Designing a nanobody against an actinobacterial ABM domain-containing protein

The target is an ABM domain-containing protein from Actinomycetota, and the sequence shown may be only one domain of it. The binder is a nanobody, a single antibody domain that meets its target mainly through three loops, CDR1, CDR2 and CDR3. Residues are numbered sequentially along each chain.

Target sequence: MAGFVQIIEMKTSRYDEVDKLTDEWRAQTQGRRATGRAMVTKDRDTPNTYVVVVEFPSHEAAMKNNDLPETAQFAEQMAKLCDAPPTFRNLDLEKVESD
Starting binder sequence: QVQLQESGGGLVQAGGSLRLSCAASGSIKSSDRLGWYRQAPGKQRELVAVIVDDYEFPADSVKGRFTISRDNAKNTVYLQMDSLRPEDTAVYYCNAAYPFGFGEAYWGQGTQVTVSS

Predicted starting complex, target first:
Amino acid sequence: MAGFVQIIEMKTSRYDEVDKLTDEWRAQTQGRRATGRAMVTKDRDTPNTYVVVVEFPSHEAAMKNNDLPETAQFAEQMAKLCDAPPTFRNLDLEKVESD
Amino acid sequence: QVQLQESGGGLVQAGGSLRLSCAASGSIKSSDRLGWYRQAPGKQRELVAVIVDDYEFPADSVKGRFTISRDNAKNTVYLQMDSLRPEDTAVYYCNAAYPFGFGEAYWGQGTQVTVSS
Repeated sequence: MAGFVQIIEMKTSRYDEVDKLTDEWRAQTQGRRATGRAMVTKDRDTPNTYVVVVEFPSHEAAMKNNDLPETAQFAEQMAKLCDAPPTFRNLDLEKVESD
Repeated sequence: QVQLQESGGGLVQAGGSLRLSCAASGSIKSSDRLGWYRQAPGKQRELVAVIVDDYEFPADSVKGRFTISRDNAKNTVYLQMDSLRPEDTAVYYCNAAYPFGFGEAYWGQGTQVTVSS
């Protein structure tokens, strides 16, 4: 049973607009996109920096988001709102430990 | 599958200019993340510039000197390098990736840029 996690770092002074755009994309793609828990965090030490941790059932499931027609426009619009290109780490889940 | 082929590297004196080209074998969408990276001997590969649609993101170290651009009709990405310095000496790699970084990125074979003092 494979799990997949993506870590996204964004640099933006316009996070409220990023958030709104993301909500619109999520609404447009409901039922058709890969789904999982997403945790949005703001870096305490680096201004205008957000780290998003997104969980997916698998890497293959996450890749299907690339095929959605709404994703291209979403990516182009996001580029307008970022001060640097977002960075991505694509991670296979090796182990989950809980207390 | 996308294949990438760089050209335009060479030897240039400090203060000079070069233009790198990267031809793609498949269609490049405006939403694809296209970029140039470089690697000097003994150093890690580092970002030089990224373009998504027509929005350019040069690295701080090259801002004001390097310009990334694209010609979608030719499936080609360019890096215009002006005011070159010896520390810009590296192998330059073209890169293409899906939006939001899913899937494997595609890399060219690299082209050598050497800047003499």

The target site combines helix residues such as Trp25, Ala62, Met63, Phe74 and Ala79 with strand residues Phe4, Gln6, Phe88 and Asn90, and a loop around Ala84 and Pro85. Much of it is greasy, but Asp67 and Glu76 add negative charge and Lys80 adds positive charge. The structures and outcomes below are all computed, not measured: they are predictions of binding, based on how a model rates the interface. The starting binder has no reliably placed contacts, and it serves as the first working design.

Basically, Gly101→Ile + Phe102→Trp pushes predicted binding downward from the working design, which stays unchanged. Both mutations add bulk to CDR3, one in place of flexible glycine. Neither the old nor the new contacts are placed reliably, so the structure does not explain the result.

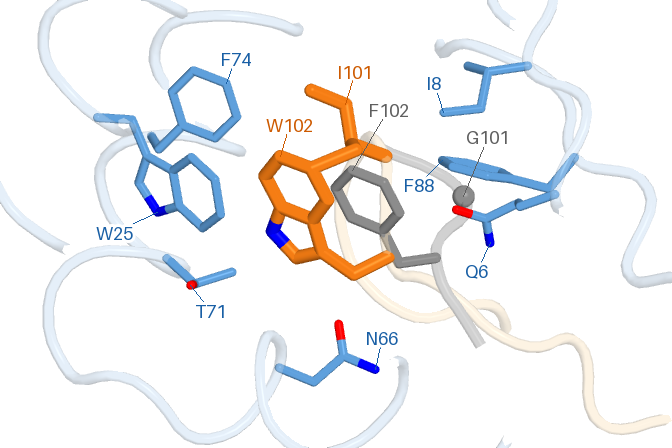
Gly101→Ile and Phe102→Trp, with old side chains in gray, new ones in orange and target residues including Gln6, Trp25, Phe74 and Phe88 in blue; the old binder is laid onto the new pose. Here and below, any dashes link polar atoms that lie close in one sampled model; the discussion ignores those that don't recur across predictions.

Predicted affinity class for Phe57→Gln + Phe100→Tyr: compromised. The working design is kept. The first mutation replaces a CDR2 aromatic ring with a polar chain, and the second adds a hydroxyl to a CDR3 ring. Added polarity may suit a greasy surface poorly, but no dependable contacts are available to test that idea.

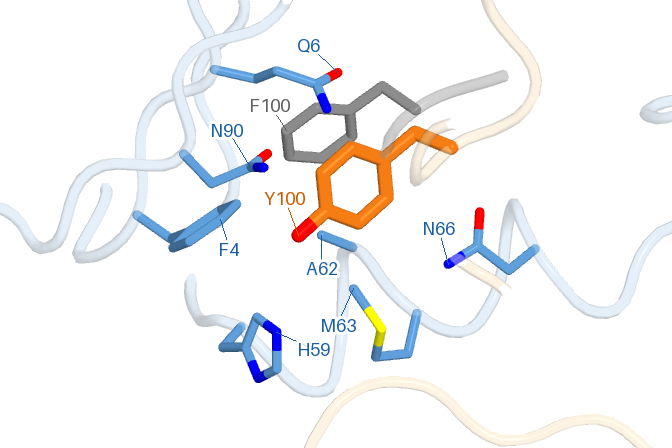
Phe100→Tyr near target residues Phe4, Gln6, Met63 and Asn66, with the old binder laid onto the new pose.

Introduced into this binder, Ser31→Val + Phe100→Val is a predicted setback for binding, and the working design stands. Val31 is greasier than the CDR1 serine, while Val100 is much smaller than phenylalanine. Lost bulk at position 100 is a possible cause, though the contacts remain unresolved on both sides.

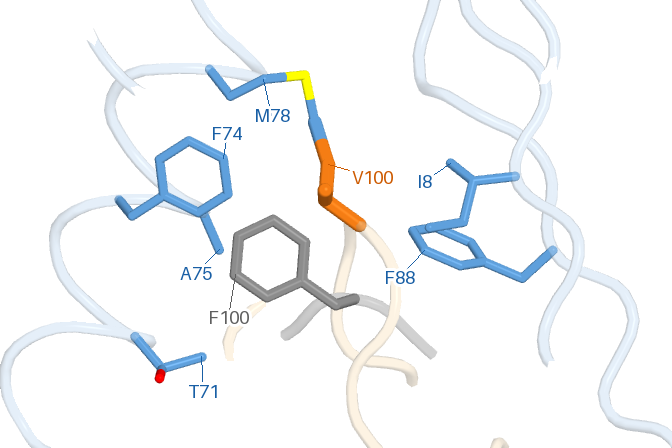
Phe100→Val near target residues Thr71, Phe74, Ala75 and Phe88.

Here Arg33→Trp + Phe100→Leu is examined. Predicted binding to the target is enhanced by it, and this variant becomes the working design. In CDR1, Trp33 now packs against the target's Ala79, Pro85 and Pro86. In CDR3, Leu100 packs against Trp25, Asn65, Thr71 and Phe74, while its backbone hydrogen-bonds to Gln6. Exchanging a charged arginine for a broad aromatic ring probably suits the alanine and prolines, but the two mutations cannot be credited separately.

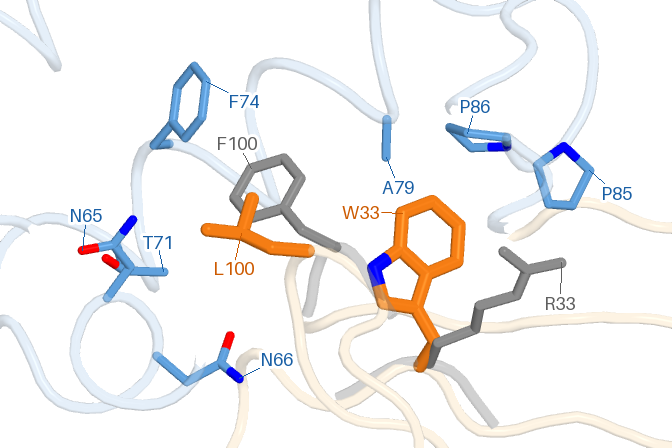
Arg33→Trp and Phe100→Leu, with target residues including Phe74, Ala79, Pro85 and Pro86.

Asp53→Trp + Phe57→Asn in the binder: predicted to be a poorer binder than the working design, which is retained. Before the change, Asp53 sits against the target's Glu76, a like charge, and Phe57 packs on Ala79, Ala84 and Pro85. Afterward neither residue has a reliable contact. Small, polar asparagine probably cannot replace phenylalanine's greasy surface, and removing the like charge does not rescue the pair.

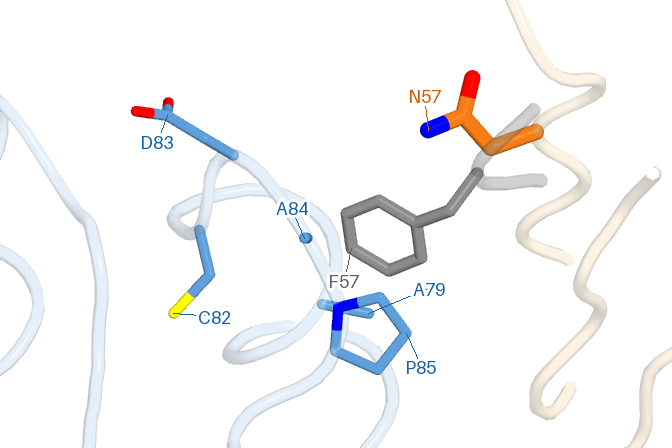
Phe57→Asn near target residues Ala79, Ala84 and Pro85.

Under Tyr55→Phe + Leu100→Ile, the interface with the target is expected to become weaker, so the working design does not change. Tyr55 had packed on Lys80, and Leu100 had held its greasy contacts and the backbone hydrogen bond to Gln6; neither replacement is placed with confidence. Isoleucine is as greasy as leucine but differently branched, so shape may matter at position 100, although the loss of the tyrosine hydroxyl could also contribute.

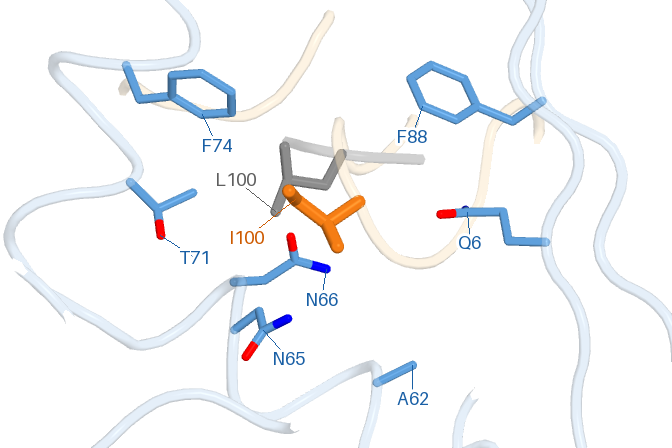
Leu100→Ile near target residues Gln6, Asn66, Phe74 and Phe88.

Basically, Val52→Leu + Asp53→Leu pushes predicted binding sharply upward, and the variant becomes the working design. Val52 had only grazed Ala79, whereas Leu52 packs on Ala75 and Glu76. Leu53 packs on Ala72 and Glu76 where Asp53 had faced Glu76 with the same charge. The backbones of Asp54 and Tyr55 also gain hydrogen bonds to Glu76, and that of Phe102 gains one to Asn90, while Ser31, Trp33 and Val50 each lose a packing contact. Relief of repulsion and greater greasy reach are the likely reasons, with the two mutations inseparable.

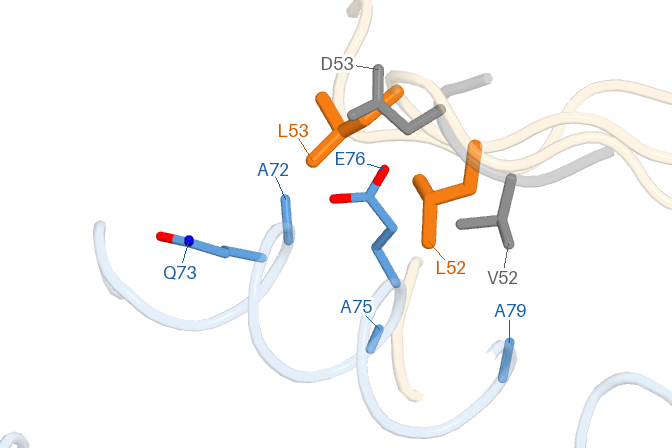
Val52→Leu and Asp53→Leu, with target residues Ala72, Gln73, Ala75, Glu76 and Ala79.

Predicted affinity class for Leu52→Phe + Leu100→Pro: badly compromised. The working design remains. Leu52 had packed on Ala75 and Glu76; Leu100 had packed on Trp25, Asn65, Thr71 and Phe74, with backbone hydrogen bonds to Gln6 and Asn66. No contact at either position survives reliably. Rigid proline may disturb the loop at position 100, but the bulkier Phe52 could share the blame.

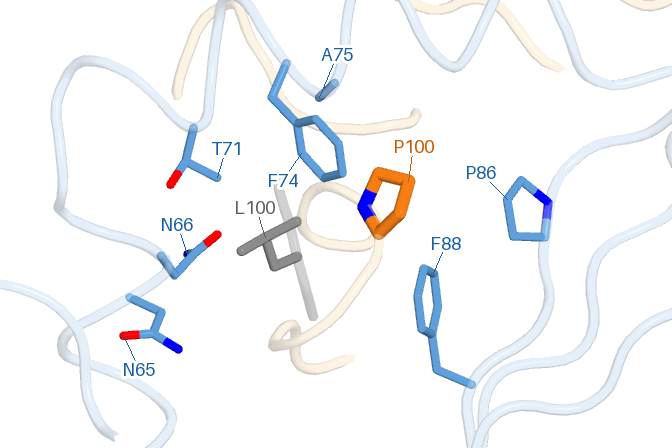
Leu100→Pro near target residues Asn66, Thr71, Phe74 and Phe88.

Introduced into this binder, Leu100→Phe + Phe102→Ser is predicted to be a large setback for binding, and it is not carried forward. Besides the Leu100 contacts, the change affects Phe102, which had packed on Phe4, Gln6, Phe56, Ala62 and Met63 and made backbone hydrogen bonds to His59 and Asn90. Serine is too small and polar to replace that greasy packing, a plausible reason for at least part of the loss.

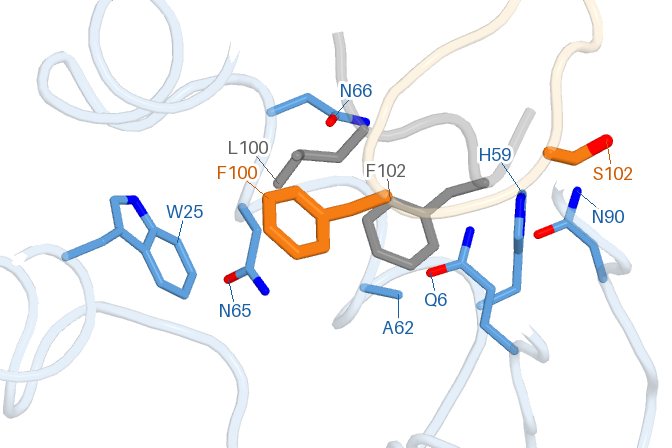
Leu100→Phe and Phe102→Ser, with target residues including Trp25, His59, Ala62 and Asn90.

Here Tyr98→Pro + Gly103→Leu is examined. Predicted binding to the target is enhanced by it, and the variant becomes the working design. Pro98 keeps the contact with Asn66 but gives up Met63. Leu103 turns glycine's faint touch into packing on Phe4, His59, Ala62, Met63 and Asn90. Phe102 gives up its packing on Phe4 and Gln6, so Leu103 appears to take over part of that greasy role. The gain still belongs to the pair.

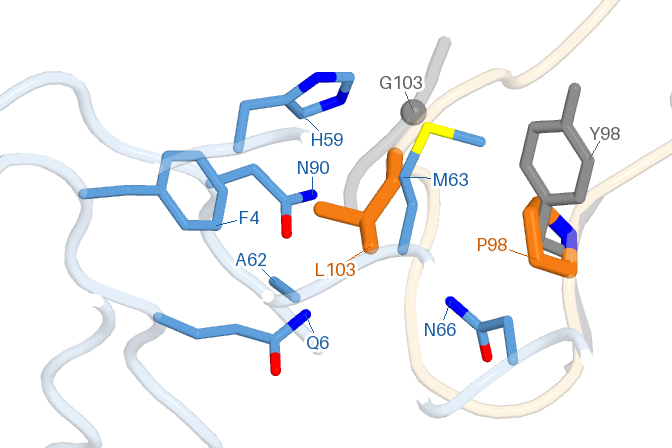
Tyr98→Pro and Gly103→Leu, with target residues including Phe4, His59, Ala62 and Met63.

Phe57→Tyr + Phe102→Pro in the binder: predicted to be a far poorer binder than the working design, which is kept. Tyr57 retains the packing on Ala84 and Pro85. Pro102 even gains packing on Ala62 and Asn66 and a backbone hydrogen bond to His59, where Phe102 had only brushed Phe88 and Asn90. The contacts therefore do not explain the large drop.

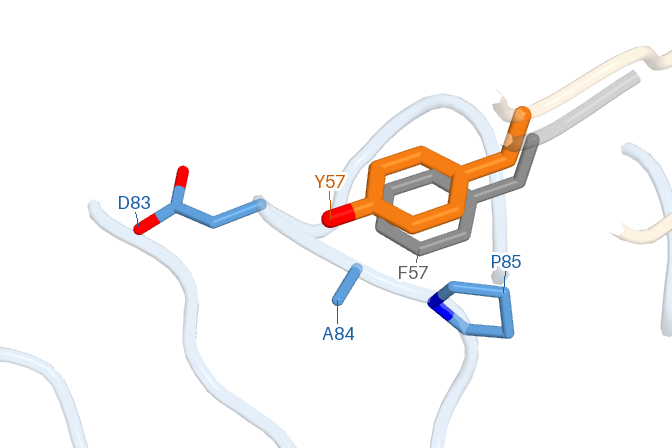
Phe57→Tyr near target residues Asp83, Ala84 and Pro85.

Under Ser31→Asn + Phe57→Tyr, the interface with the target is expected to become weaker, and the working design stays. Asn31 packs on Ala72, which Ser31 had merely grazed, and Tyr57 again holds Ala84 and Pro85. Elsewhere Leu103 loses His59. That lost contact may contribute, but the picture offers no clear cause.

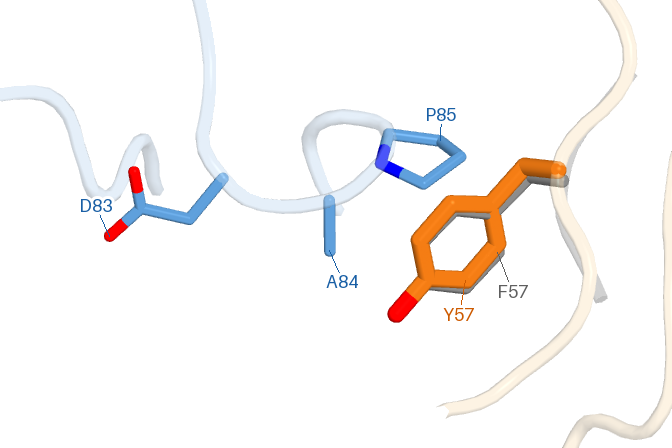
Phe57→Tyr beside the target loop residues Asp83, Ala84 and Pro85, in the variant that also carries Ser31→Asn.

Basically, Leu34→Met + Phe102→Pro pushes predicted binding nowhere, and the working design is retained. Position 34 has no lasting target contact before or after. Pro102 packs on Phe88, which Phe102 had only brushed. Proline at 102 thus appears tolerable in this pairing, so it need not be the sole cause of the large drop seen when it accompanied Tyr57.

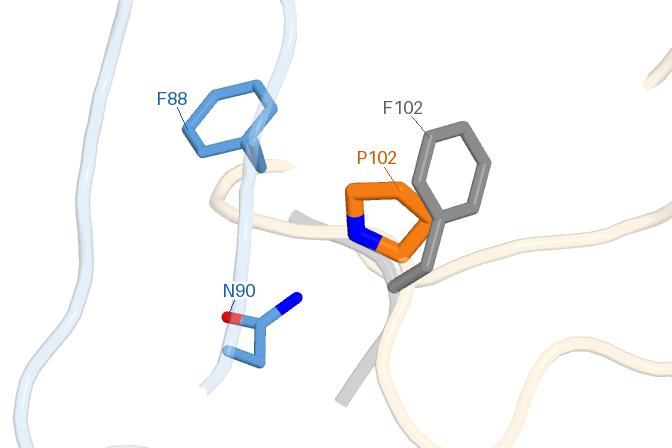
Phe102→Pro near target residues Phe88 and Asn90.

Predicted affinity class for Ser31→Gln + Phe57→Thr: badly compromised. The working design is unchanged. Gln31 gains packing on Ala72, but Thr57 keeps only Pro85 and loses Ala84, while Leu103 loses Phe4 and Met63. Threonine's smaller, more polar side chain probably covers the greasy loop less well than phenylalanine, though Gln31 may also play a part.

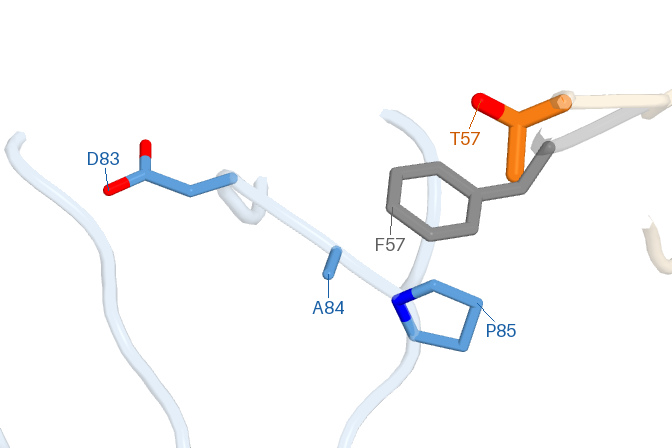
Phe57→Thr near target residues Asp83, Ala84 and Pro85.

Introduced into this binder, Glu56→Ile + Phe57→Tyr is predicted to be a neutral change for binding, and the working design stays in place. Position 56 has no lasting target contact with either side chain, and Tyr57 packs on Ala84 and Pro85 just as Phe57 does. The retained aromatic ring probably accounts for the unchanged contacts.

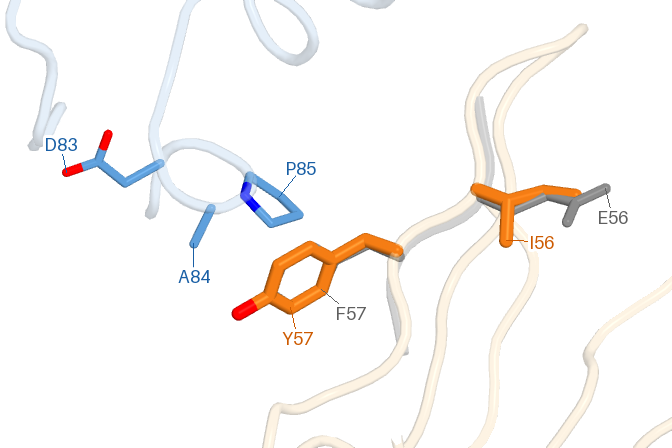
Glu56→Ile and Phe57→Tyr, with target residues Asp83, Ala84 and Pro85.

Here Phe57→Tyr + Ala97→Arg is examined. Predicted binding to the target is diminished by it, so the working design holds. Tyr57 keeps its contacts, and Arg97 only grazes Pro86 and Phe88. Leu100 and Phe102 gain some packing, but Leu53 loses Gln73, Leu100 loses Phe88 and Leu103 loses Phe4. A charged arginine is probably a poor match for this greasy patch.

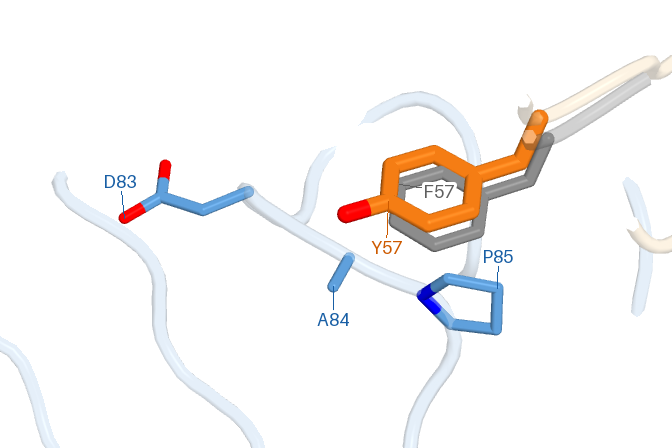
Phe57→Tyr near target residues Asp83, Ala84 and Pro85, in the variant that also carries Ala97→Arg.

Lys29→Pro + Phe57→Tyr in the binder: predicted to be a far poorer binder than the working design, which is kept. Lys29 had formed a salt bridge with the target's Asp67, and proline, having no charge, cannot. Leu103 also loses Phe4, His59 and Met63, while Phe102 gains Phe88. Since Tyr57 keeps its own contacts, the missing salt bridge is a likely contributor.

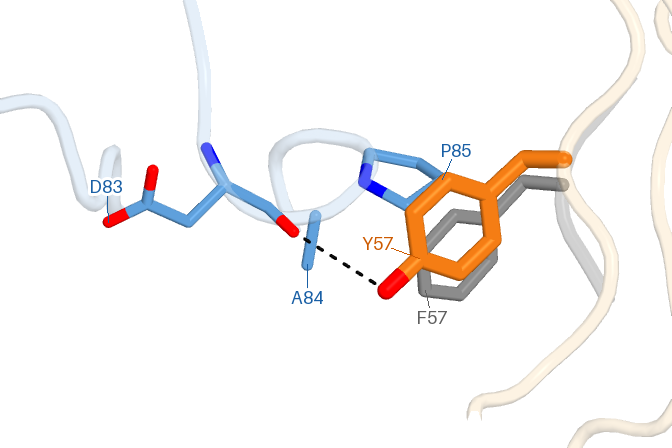
Phe57→Tyr near target residues Asp83, Ala84 and Pro85, in the variant that also carries Lys29→Pro.

Under Lys29→Arg + Gly101→Leu, the interface with the target is expected to become much weaker, and the working design is not replaced. Arg29 preserves the salt bridge with Asp67. Leu101 packs on Phe4, Gln6, Ala62 and Met63 and adds a backbone hydrogen bond to Asn66, where Gly101 had barely touched the target. More contacts accompany a worse prediction, so they do not explain it; a loss of glycine's flexibility is one possibility.

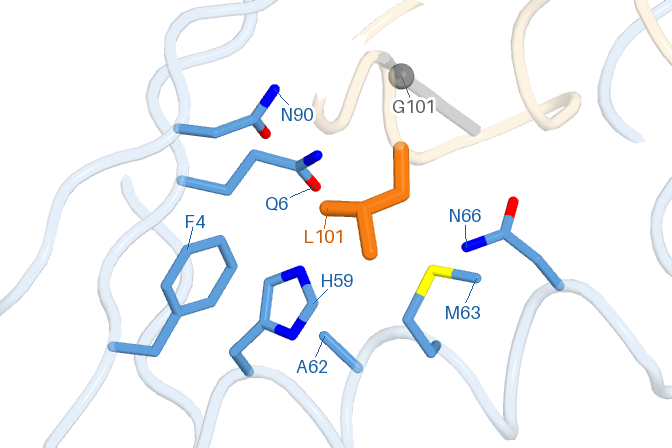
Gly101→Leu near target residues Phe4, Gln6, Ala62, Met63 and Asn66.

The best design overall is therefore the one carrying Arg33→Trp, Val52→Leu, Asp53→Leu, Tyr98→Pro, Phe100→Leu and Gly103→Leu. It is predicted to bind far better than the starting binder, through an interface the model places with confidence.

Final binder sequence: QVQLQESGGGLVQAGGSLRLSCAASGSIKSSDWLGWYRQAPGKQRELVAVILLDYEFPADSVKGRFTISRDNAKNTVYLQMDSLRPEDTAVYYCNAAPPLGFLEAYWGQGTQVTVSS

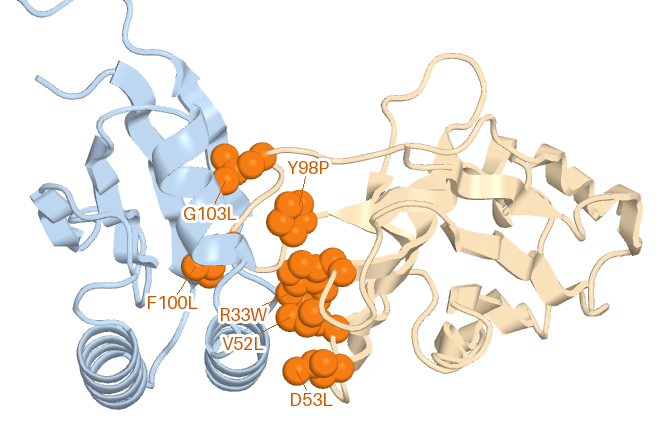
The whole modelled complex, with the target in pale blue, the binder in pale orange and the side chains that differ from the start shown as orange spheres.

What does this target want from a binder? The predictions favor greasy side chains of fitting shape across most of the interface. At position 100, leucine serves best among the residues tried, reaching Trp25, Thr71, Phe74, Ala75 and Phe88; phenylalanine, tyrosine, valine, isoleucine and proline all appear in poorer designs, though always with a second mutation. Leucines at 52 and 53 suit the helix around Ala72, Ala75 and Glu76, and avoid placing Asp53's negative charge beside Glu76. Leu103 fills the patch around Phe4, Ala62 and Met63, and Trp33 covers Ala79 and Pro85.

Position 57 favors an aromatic ring against Ala84 and Pro85: tyrosine keeps the contacts and is neutral in one pairing, whereas glutamine, asparagine and threonine occur only in weaker variants. At position 29, a positive charge facing Asp67 looks worth keeping, although arginine's own effect is hidden by its partner. The predictions advise against bulk at Gly101, since isoleucine and leucine there both accompany losses, and against arginine at 97. They leave proline at 102 unsettled. Finally, added contacts alone do not guarantee a better prediction, and because the mutations were tried in pairs, each of these lessons would be firmer if its mutation were tested alone.